Client: The target is pyridoxamine 5'-phosphate oxidase from Piscirickettsiaceae.

Target sequence: MPNRDYHAHRQSYEMGALTDEFLKHNPLILFQSWMDDAFEKQVDEPTAMTLSTVDNNLQPHSRIVLLKAFNEQGFIFYTHYASDKGKQIESSPRAALNFFWPQLERQVRVEGMIEKMSAQASDTYFQSRPLDSQLSAYISQQSQEITSRSELEQRMAQAKIDYQNKPVPRPEHWGGYCLTANYIEFWQGRPNRLHDRLSFKKDPANTQTLAGMQTWLSARLCP

Starting minibinder: MIKLEKLSKDEILELFAKDLRKKVGDDDFEITEVKHDPENKSYYVYLKNKKTNKSRIAIYSYKR

Predicted starting complex, target first:
């Protein structure tokens, strides 16, 4: 392995500001505006996020997944439930998400609890995918080993015939997760390393609301 | 359901202060201002720690 020293690699951050006015925003609305801005400015893979999970030994694990939707309930992605990440979520539902948009000098950190989505919600999303994506997932469920490309093409062709007039069933081991956020932090790169950091926290007990109102506690943090 | 629009300013302040004692881990806060934003269906409750002068905002959002 080459030995490289990155100690002197530095950047000046000049792409925007998070003024104190944003401390009054609903953080999900602020997140939406930042995602929209990332799409508008053609950031590479703006929905890509690092998902961090913890196993039974308190070992953290991380990988990239794609955000598919978000709403008042949380941040939604789809994956194989039998994967390592799926097993980790079932054993310990605490997780974190990190969005990094370097072209905008922006980062969003999200922390919260993950729950499996209903089978109905997962079926709905699966059936909205391109047919070839649905069929590819379906035939992968049927076989663990494929010895030739020709066999794979034959199974795909047969599945197209079998399901031309009916919905492809969602594989049982595939579906959605929703992370319900209790902490969201926005980071905006600024000149002279005086970066903007705004945090939004929900009540950790979160079972009682004043007059049914949802509450976020916001603050500016030191850079 | 308590309707905040029917309460006096002092009653509204007392309700927010009571709720925020449960949510804020710092007991030495004071509410310096409450703003109502009906367009965004929100109340903004401005907090200041009496000892450190640290400022925070509690955002209470409703659906009606």
């Amino acid at each position: 392995m080459p030995n490289r020293d990155y100690h002197a690699h530095r950047q000046s951050y000049e792409m925007g500001a998070l003024t104190d006015e944003f401390l009054k925003h609903n953080p999900l609305i602020l997140f939406q505006s930042w995602m929209d801005d990332a799409f508008e400015k053609q950031v590479d893979e703006p929905t890509a996020m690092t998902l961090s999970t913890v196993d039974n030994n308190l070992q953290p694990h991380s990988r990239i997944v794609l955000l598919k939707a978000f709403n008042e309930q949380g941040f939604i992605f789809y994956t194989h439930y039998a994967s390592d990440k799926g097993k980790q979520i079932e054993s310990s539902p605490r997780a974190a998400l990190n969005f990094f948009w370097p072209q905008l000098e922006r980062q969003v950190r999200v922390e919260g609890m993950i729950e499996k989505m209903s089978a109905q919600a997962s079926d709905t999303y699966f059936q909205s995918r391109p047919l070839d994506s649905q069929l590819s997932a379906y035939i992968s469920q049927q076989s663990q080993e494929i010895t030739s490309r020709s066999e794979l093409e034959q199974r795909m062709a047969q599945a197209k015939i079998d399901y031309q007039n009916k919905p492809v069933p969602r594989p049982e081991h595939w579906g959605g997760y929703c992370l319900t956020a209790n902490y969201i932090e926005f980071w905006q790169g600024r000149p002279n390393r005086l970066h903007d950091r705004l945090s939004f926290k929900k009540d950790p007990a979160n079972t009682q609301t004043l007059a049914g109102m949802q509450t976020w506690l916001s603050a500016r943090l030191c850079p | 359901m308590i309707k905040l629009e029917k309460l006096s300013k002092d009653e509204i302040l007392e309700l927010f202060a009571k709720d925020l004692r449960k949510k804020v881990g710092d007991d030495d806060f004071e509410i310096t201002e409450v703003k109502h934003d009906p367009e965004n269906k929100s109340y903004y409750v401005y907090l200041k720690n009496k000892k450190t002068n640290k400022s925070r905002i509690a955002i209470y959002s409703y659906k009606r």

Consultant: All structures and effects on binding here are computed by a model, not measured.

Client: What do the binder swaps L4Y, I57F, A58L and Y60I do in trial 1?

Consultant: They are predicted to impair binding greatly. Originally, loop residue L4 touches target M213. On the binder's third strand, I57 meets target L23 and pairs backbones with S218, A58 grazes target T215 to L217, and Y60 covers target L210, M213 and T215. The variant has no reliable placement. Bulkier residues may crowd the strand, but no single swap can be blamed.

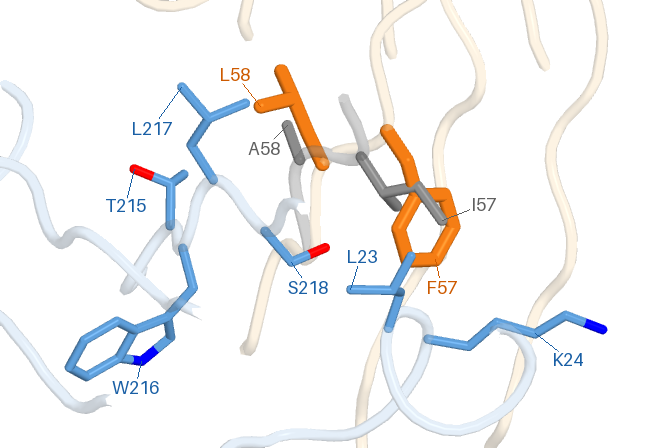
I57F and A58L near target L23, K24 and T215 to S218, with old side chains gray, new ones orange and target residues blue. Only one of the repeated predictions is pictured each time, with dashes for its possible hydrogen bonds; the text counts only contacts that most of the models share.

Client: And K22E with R56Y in trial 2?

Consultant: That pair is predicted to bind far worse. K22, on the binder's helix, only brushes target Q208, while R56 on the third strand rests against target L217. The model cannot place the variant with confidence, and those modest contacts don't explain why.

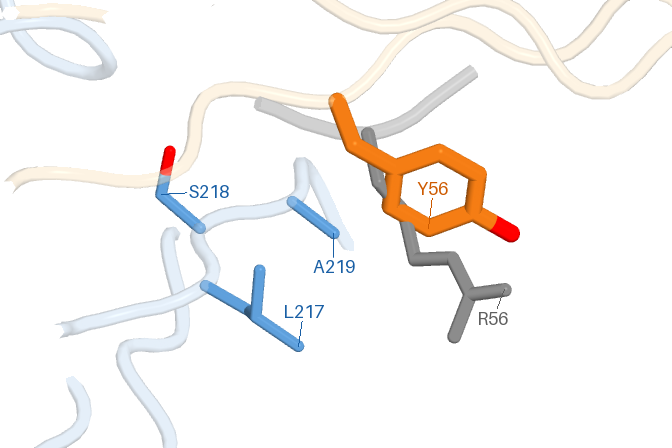
R56Y beside target L217, S218 and A219.

Client: Trial 3 combines D19M, Y44E, R56F and K63R. What happens?

Consultant: It is much less likely to bind, by the model. Beforehand, binder D19, Y44 and R56 contact target L210, K24 and L217 respectively, and binder K63 forms a salt bridge with target E72. No dependable complex emerges afterward, so the cause stays open.

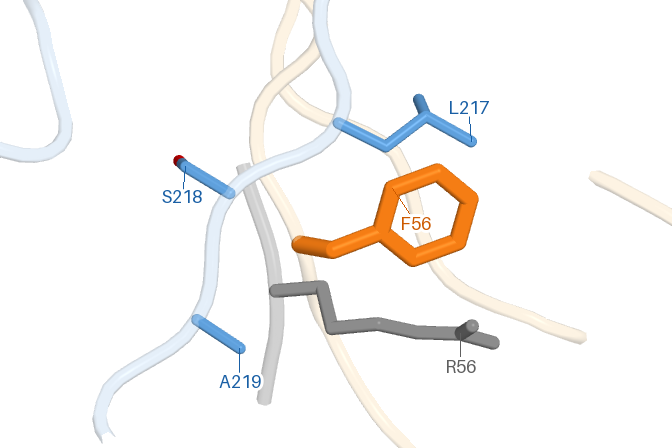
R56F beside target L217, S218 and A219.

Client: What about S61F alone, in trial 4?

Consultant: It is predicted to diminish binding sharply. S61, on the third strand, shares a backbone hydrogen bond with target Q214. Phenylalanine could make that bond too, yet the binder's position becomes uncertain. Perhaps this version of the binder cannot accommodate the ring.

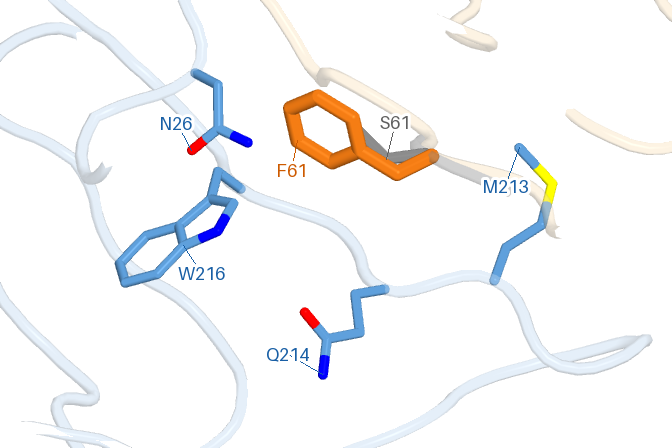
S61F near target N26, M213, Q214 and W216.

Client: How does K23F fare in trial 5?

Consultant: It is predicted to bind far worse, so the starting sequence remains the working design. Helix residue K23 lies against target D203 and T215. The swap removes a positive charge beside an acid, which may matter here, though there is no trustworthy structure to check.

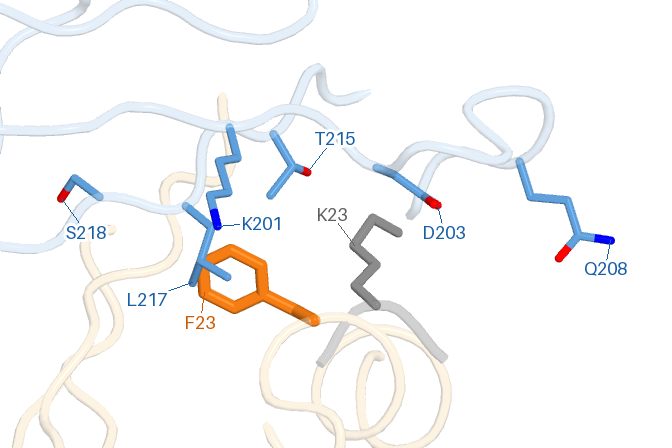
K23F, with the variant laid onto the earlier design's pose, near target K201, D203, T215 and L217.

Client: Trial 6 is I59T. What does that do?

Consultant: It is predicted to improve binding, and it joins the working design. On the third strand, I59 contacts target K24 and F200 and pairs backbones with W216. T59 keeps only the backbone bond. Threonine is also branched and suits a strand, and its smaller, more polar side chain may sit more easily near target K24. The contacts alone don't explain the gain.

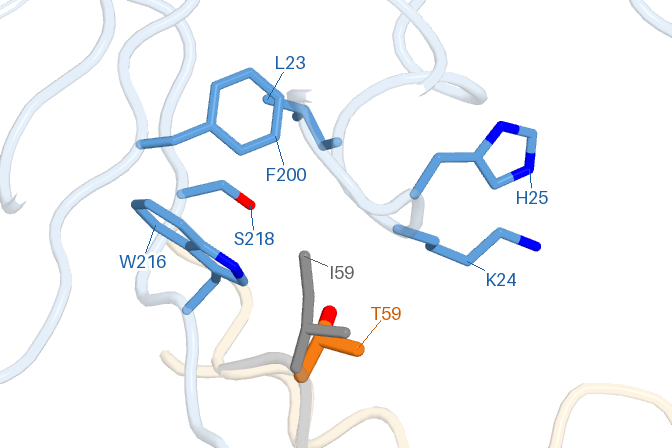
I59T near target K24, F200 and W216.

Client: What of A17G, I31V, R56Y and S61R in trial 7?

Consultant: Together they are predicted to impair binding severely. Binder A17 and I31 have no consistent target contact, R56 touches target L217 and A219, and S61 bonds to target Q214. The variant finds no convincing fit. Glycine might loosen the helix, but its effect isn't isolated.

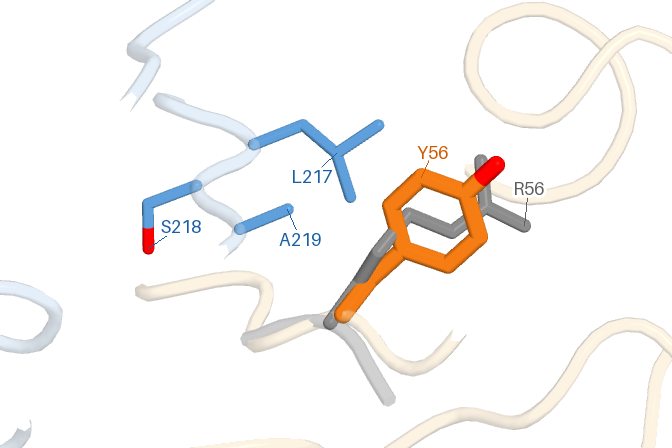
R56Y alongside target L217, S218 and A219.

Client: And trial 8, with M1R, F16Y, I57M and T59I?

Consultant: By the model, that variant is far less likely to bind. The swaps alter nonpolar contacts: binder M1 with target A211, F16 with target L210 and M213, and I57 with target L23. T59I also undoes the earlier gain. With the new placement unresolved, any of them could contribute.

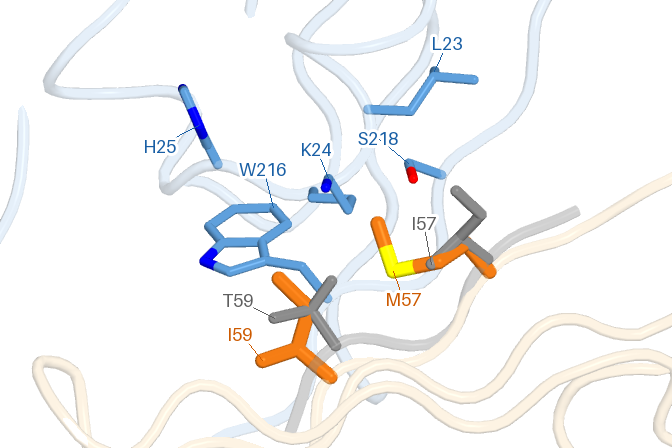
I57M and T59I, with the variant laid onto the earlier design's pose, near target L23, K24, W216 and S218.

Client: Trial 9 brings together K22E, V24L, R56Y and S61F. How does it go?

Consultant: The combination is predicted to boost binding and becomes the working design. F61 keeps serine's backbone bond to target Q214 and adds packing against target H25, N26 and W216. Y56 retains target L217 but loses A219. On the helix, position 22 now skims target T207 instead of Q208, and position 24 still only grazes target L217.

The new aromatic packing is a plausible reason, but S61F alone and K22E with R56Y both hurt the starting design. Their effect apparently depends on each other, on T59 or on L24.

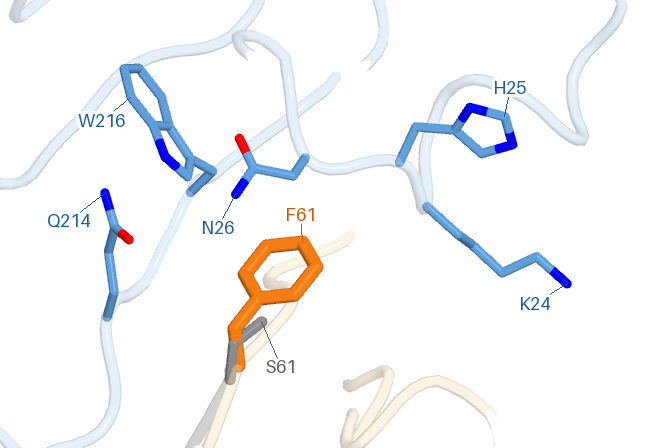
S61F among target H25, N26, Q214 and W216.

Client: What does Y43F do in trial 10?

Consultant: It is predicted to diminish binding. Either ring at this second-strand position contacts target M213, but binder F61 loses its contact with target H25. The tyrosine hydroxyl may help position the binder indirectly.

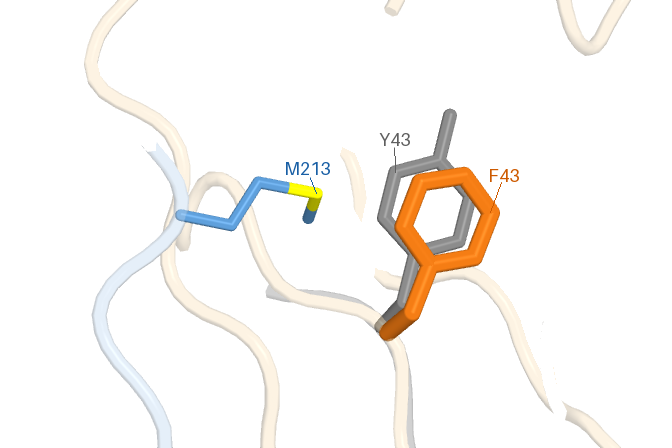
Y43F beside target M213.

Client: Trial 11 returns to K23F. What happens now?

Consultant: Predicted binding is about unchanged, so the working design keeps lysine. Here K23 touches target D203 and T215, forms a salt bridge with D203, and hydrogen-bonds to target T207 and the Q208 backbone. F23 instead lies across target K201 to P204 and L217, while binder F61 loses target H25. Broader packing seems to offset the lost polar bonds.

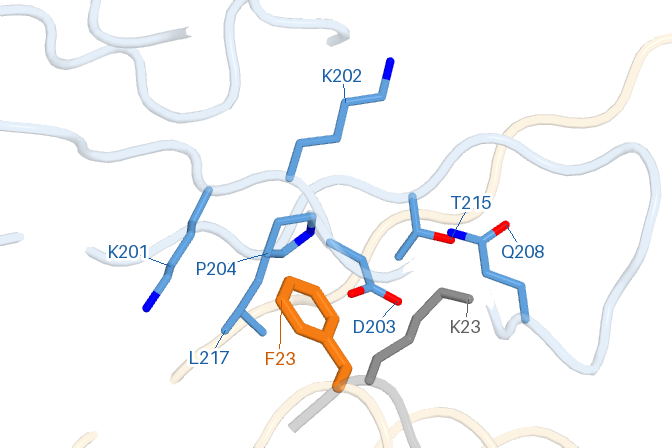
K23F near target K201 to P204, T215 and L217.

Client: And K23N with Y60F, in trial 12?

Consultant: The pair is predicted to bind much worse. The shorter, neutral N23 gives up lysine's salt bridge and hydrogen bonds and hardly reaches the target. F60 holds target M213 and T215 but loses L210. Binder L4 and F61 also lose target M213 and H25, respectively. Either swap could be responsible.

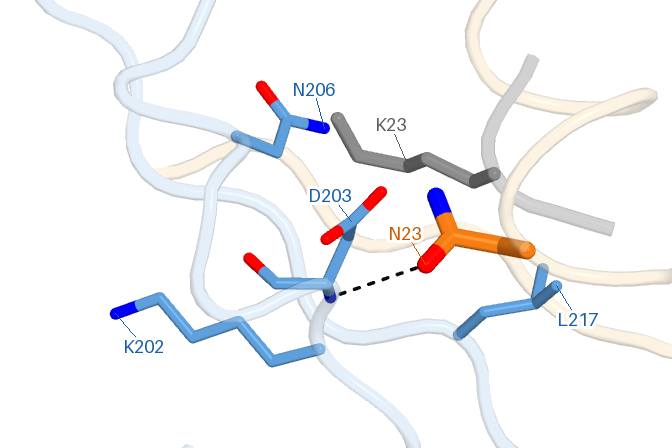
K23N, with the old binder laid onto the new pose, near target K202, D203, N206 and L217.

Client: How about F16L and Y43F in trial 13?

Consultant: They make the design less likely to bind, by the model. On the helix, L16 still meets target L210 as F16 does, but position 43 now scarcely reaches target M213. Y43F is unfavorable alone, so leucine's share is unclear.

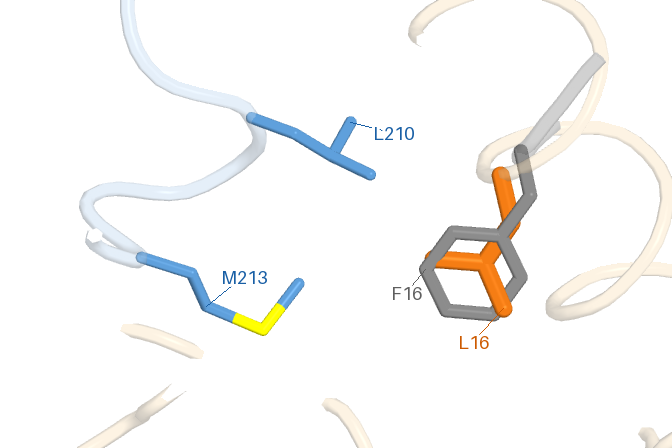
F16L beside target L210 and M213.

Client: Trial 14 has D19N, S55M, A58E and F61S. What is the result?

Consultant: They are predicted to diminish binding greatly, leaving no credible bound arrangement. In the working design, D19 touches target L210, S55 brushes target A219, and A58 grazes target T215 to L217. Removing the F61 ring from target H25, N26 and W216 could be costly, as could a charge at binder position 58.

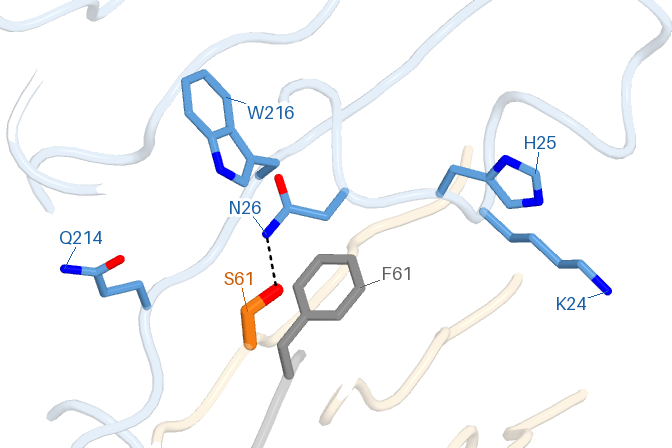
F61S near target H25, N26, Q214 and W216.

Client: What do K23N and I57Y do in trial 15?

Consultant: This variant is predicted to bind far worse, and its placement is uncertain. Asparagine cannot reproduce lysine's salt bridge to target D203, and tyrosine may be too large where I57 meets target L23 and S218. Neither swap appears alone.

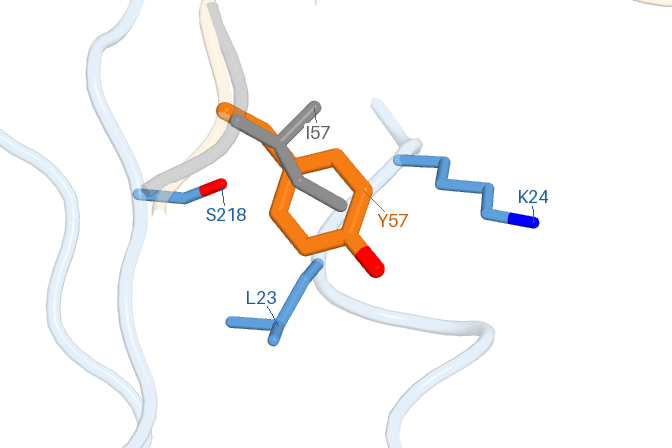
I57Y near target L23, K24 and S218.

Client: And D19H in trial 16?

Consultant: That swap is predicted to impair binding severely. Helix residue D19 lies against target L210, and with histidine the model settles on no clear complex. The ring may fit poorly against this target loop, or the negative charge may matter.

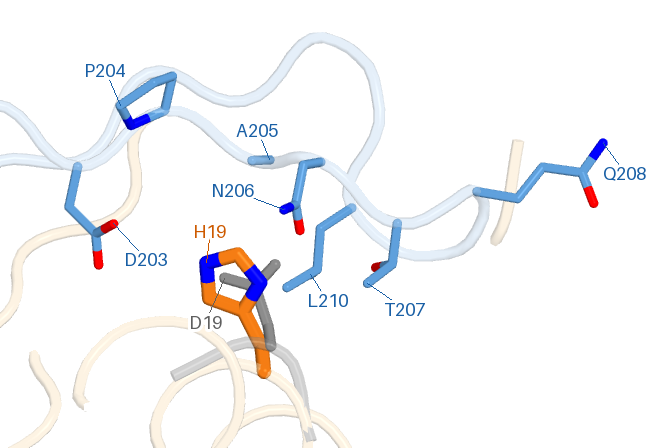
D19H near target D203, N206, T207 and L210.

Client: Trial 17 pairs K23F with V34I. How does that fare?

Consultant: It is predicted to bind better, and both swaps enter the working design. F23 again trades lysine's polar bonds for packing on target K201 to P204 and L217. Binder L15 gains target T209, and D19 gains a hydrogen bond to target T207, though it nears the like charge of target D203. Binder L4 loses target M213, and F61 loses target H25.

Since K23F alone is neutral on the same background, V34I appears to make the difference. Neither residue at this first-strand position steadily touches the target, so it may act through the binder's own packing.

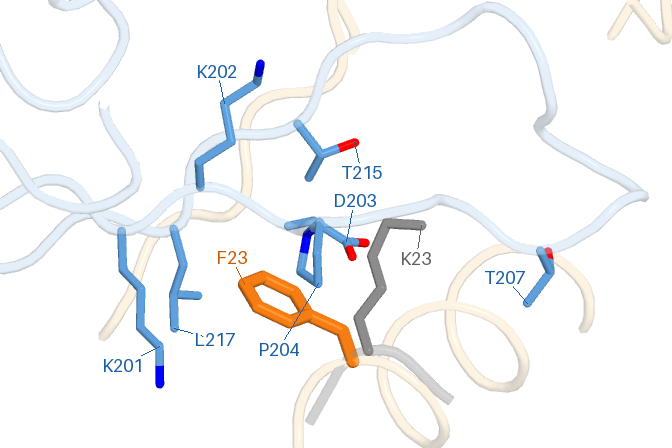
K23F near target K201 to P204, T207 and L217.

Client: What does I57V do in trial 18?

Consultant: It is predicted to diminish binding, so I57 stays. Valine preserves the hydrogen bonds with target S218 and the contact with target L23, but loses target K24. Isoleucine's extra carbon seems to provide useful reach.

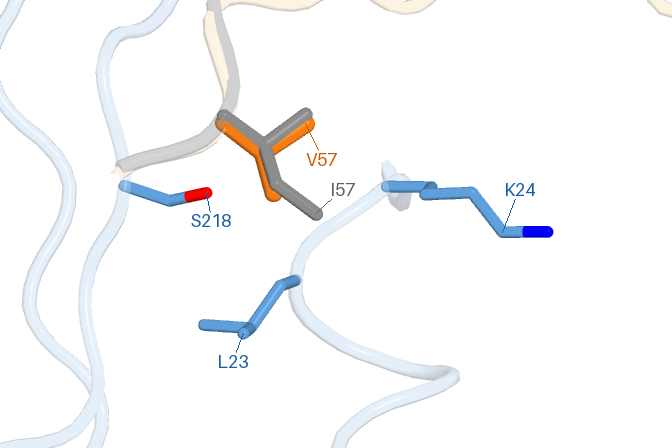
I57V beside target L23, K24 and S218.

Client: Which design is best overall?

Consultant: The one from trial 17, carrying K22E, K23F, V24L, V34I, R56Y, I59T and S61F. It is predicted to bind far better than the start, with a confidently modelled interface.

Final design: MIKLEKLSKDEILELFAKDLREFLGDDDFEITEIKHDPENKSYYVYLKNKKTNKSYIATYFYKR

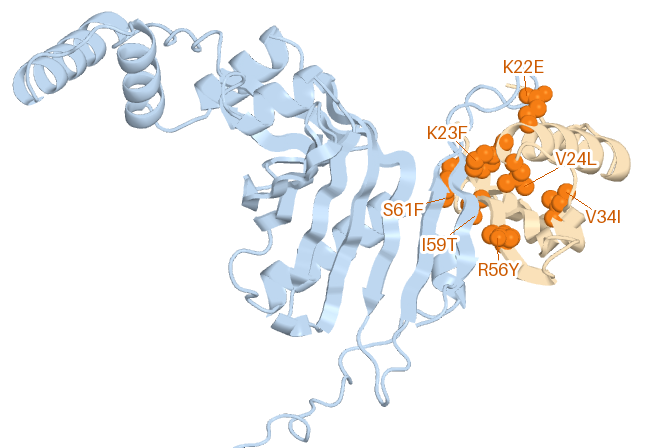
The whole final complex, with the target pale blue, the binder pale orange and side chains that differ from the start as orange spheres.

Client: So what does this target want from a binder?

Consultant: The predictions favor a strand whose positions 57, 59 and 61 pair backbones with target S218, W216 and Q214. They prefer isoleucine at 57, against target L23 and K24, and threonine over isoleucine at 59. In the final context, phenylalanine suits 61, against target N26 and W216, and tyrosine fits 56, against target L217.

Binder F16, Y43, Y60 and Y62 supply aromatic cover for target L210 and M213, with tyrosine preferred to phenylalanine at 43. On the helix, the model favors aspartate at 19, hydrogen-bonding to target N206 and T207. Position 23 takes either lysine for a salt bridge or, better when paired with I34, phenylalanine for broad packing.

The predictions argue against histidine at 19 and valine at 57 and, less certainly because other swaps accompany them, against asparagine at 23 and bulkier residues at 57 or 58. They also warn against treating the rings at 23, 56 and 61 as independent gains, since each appears in much poorer variants too.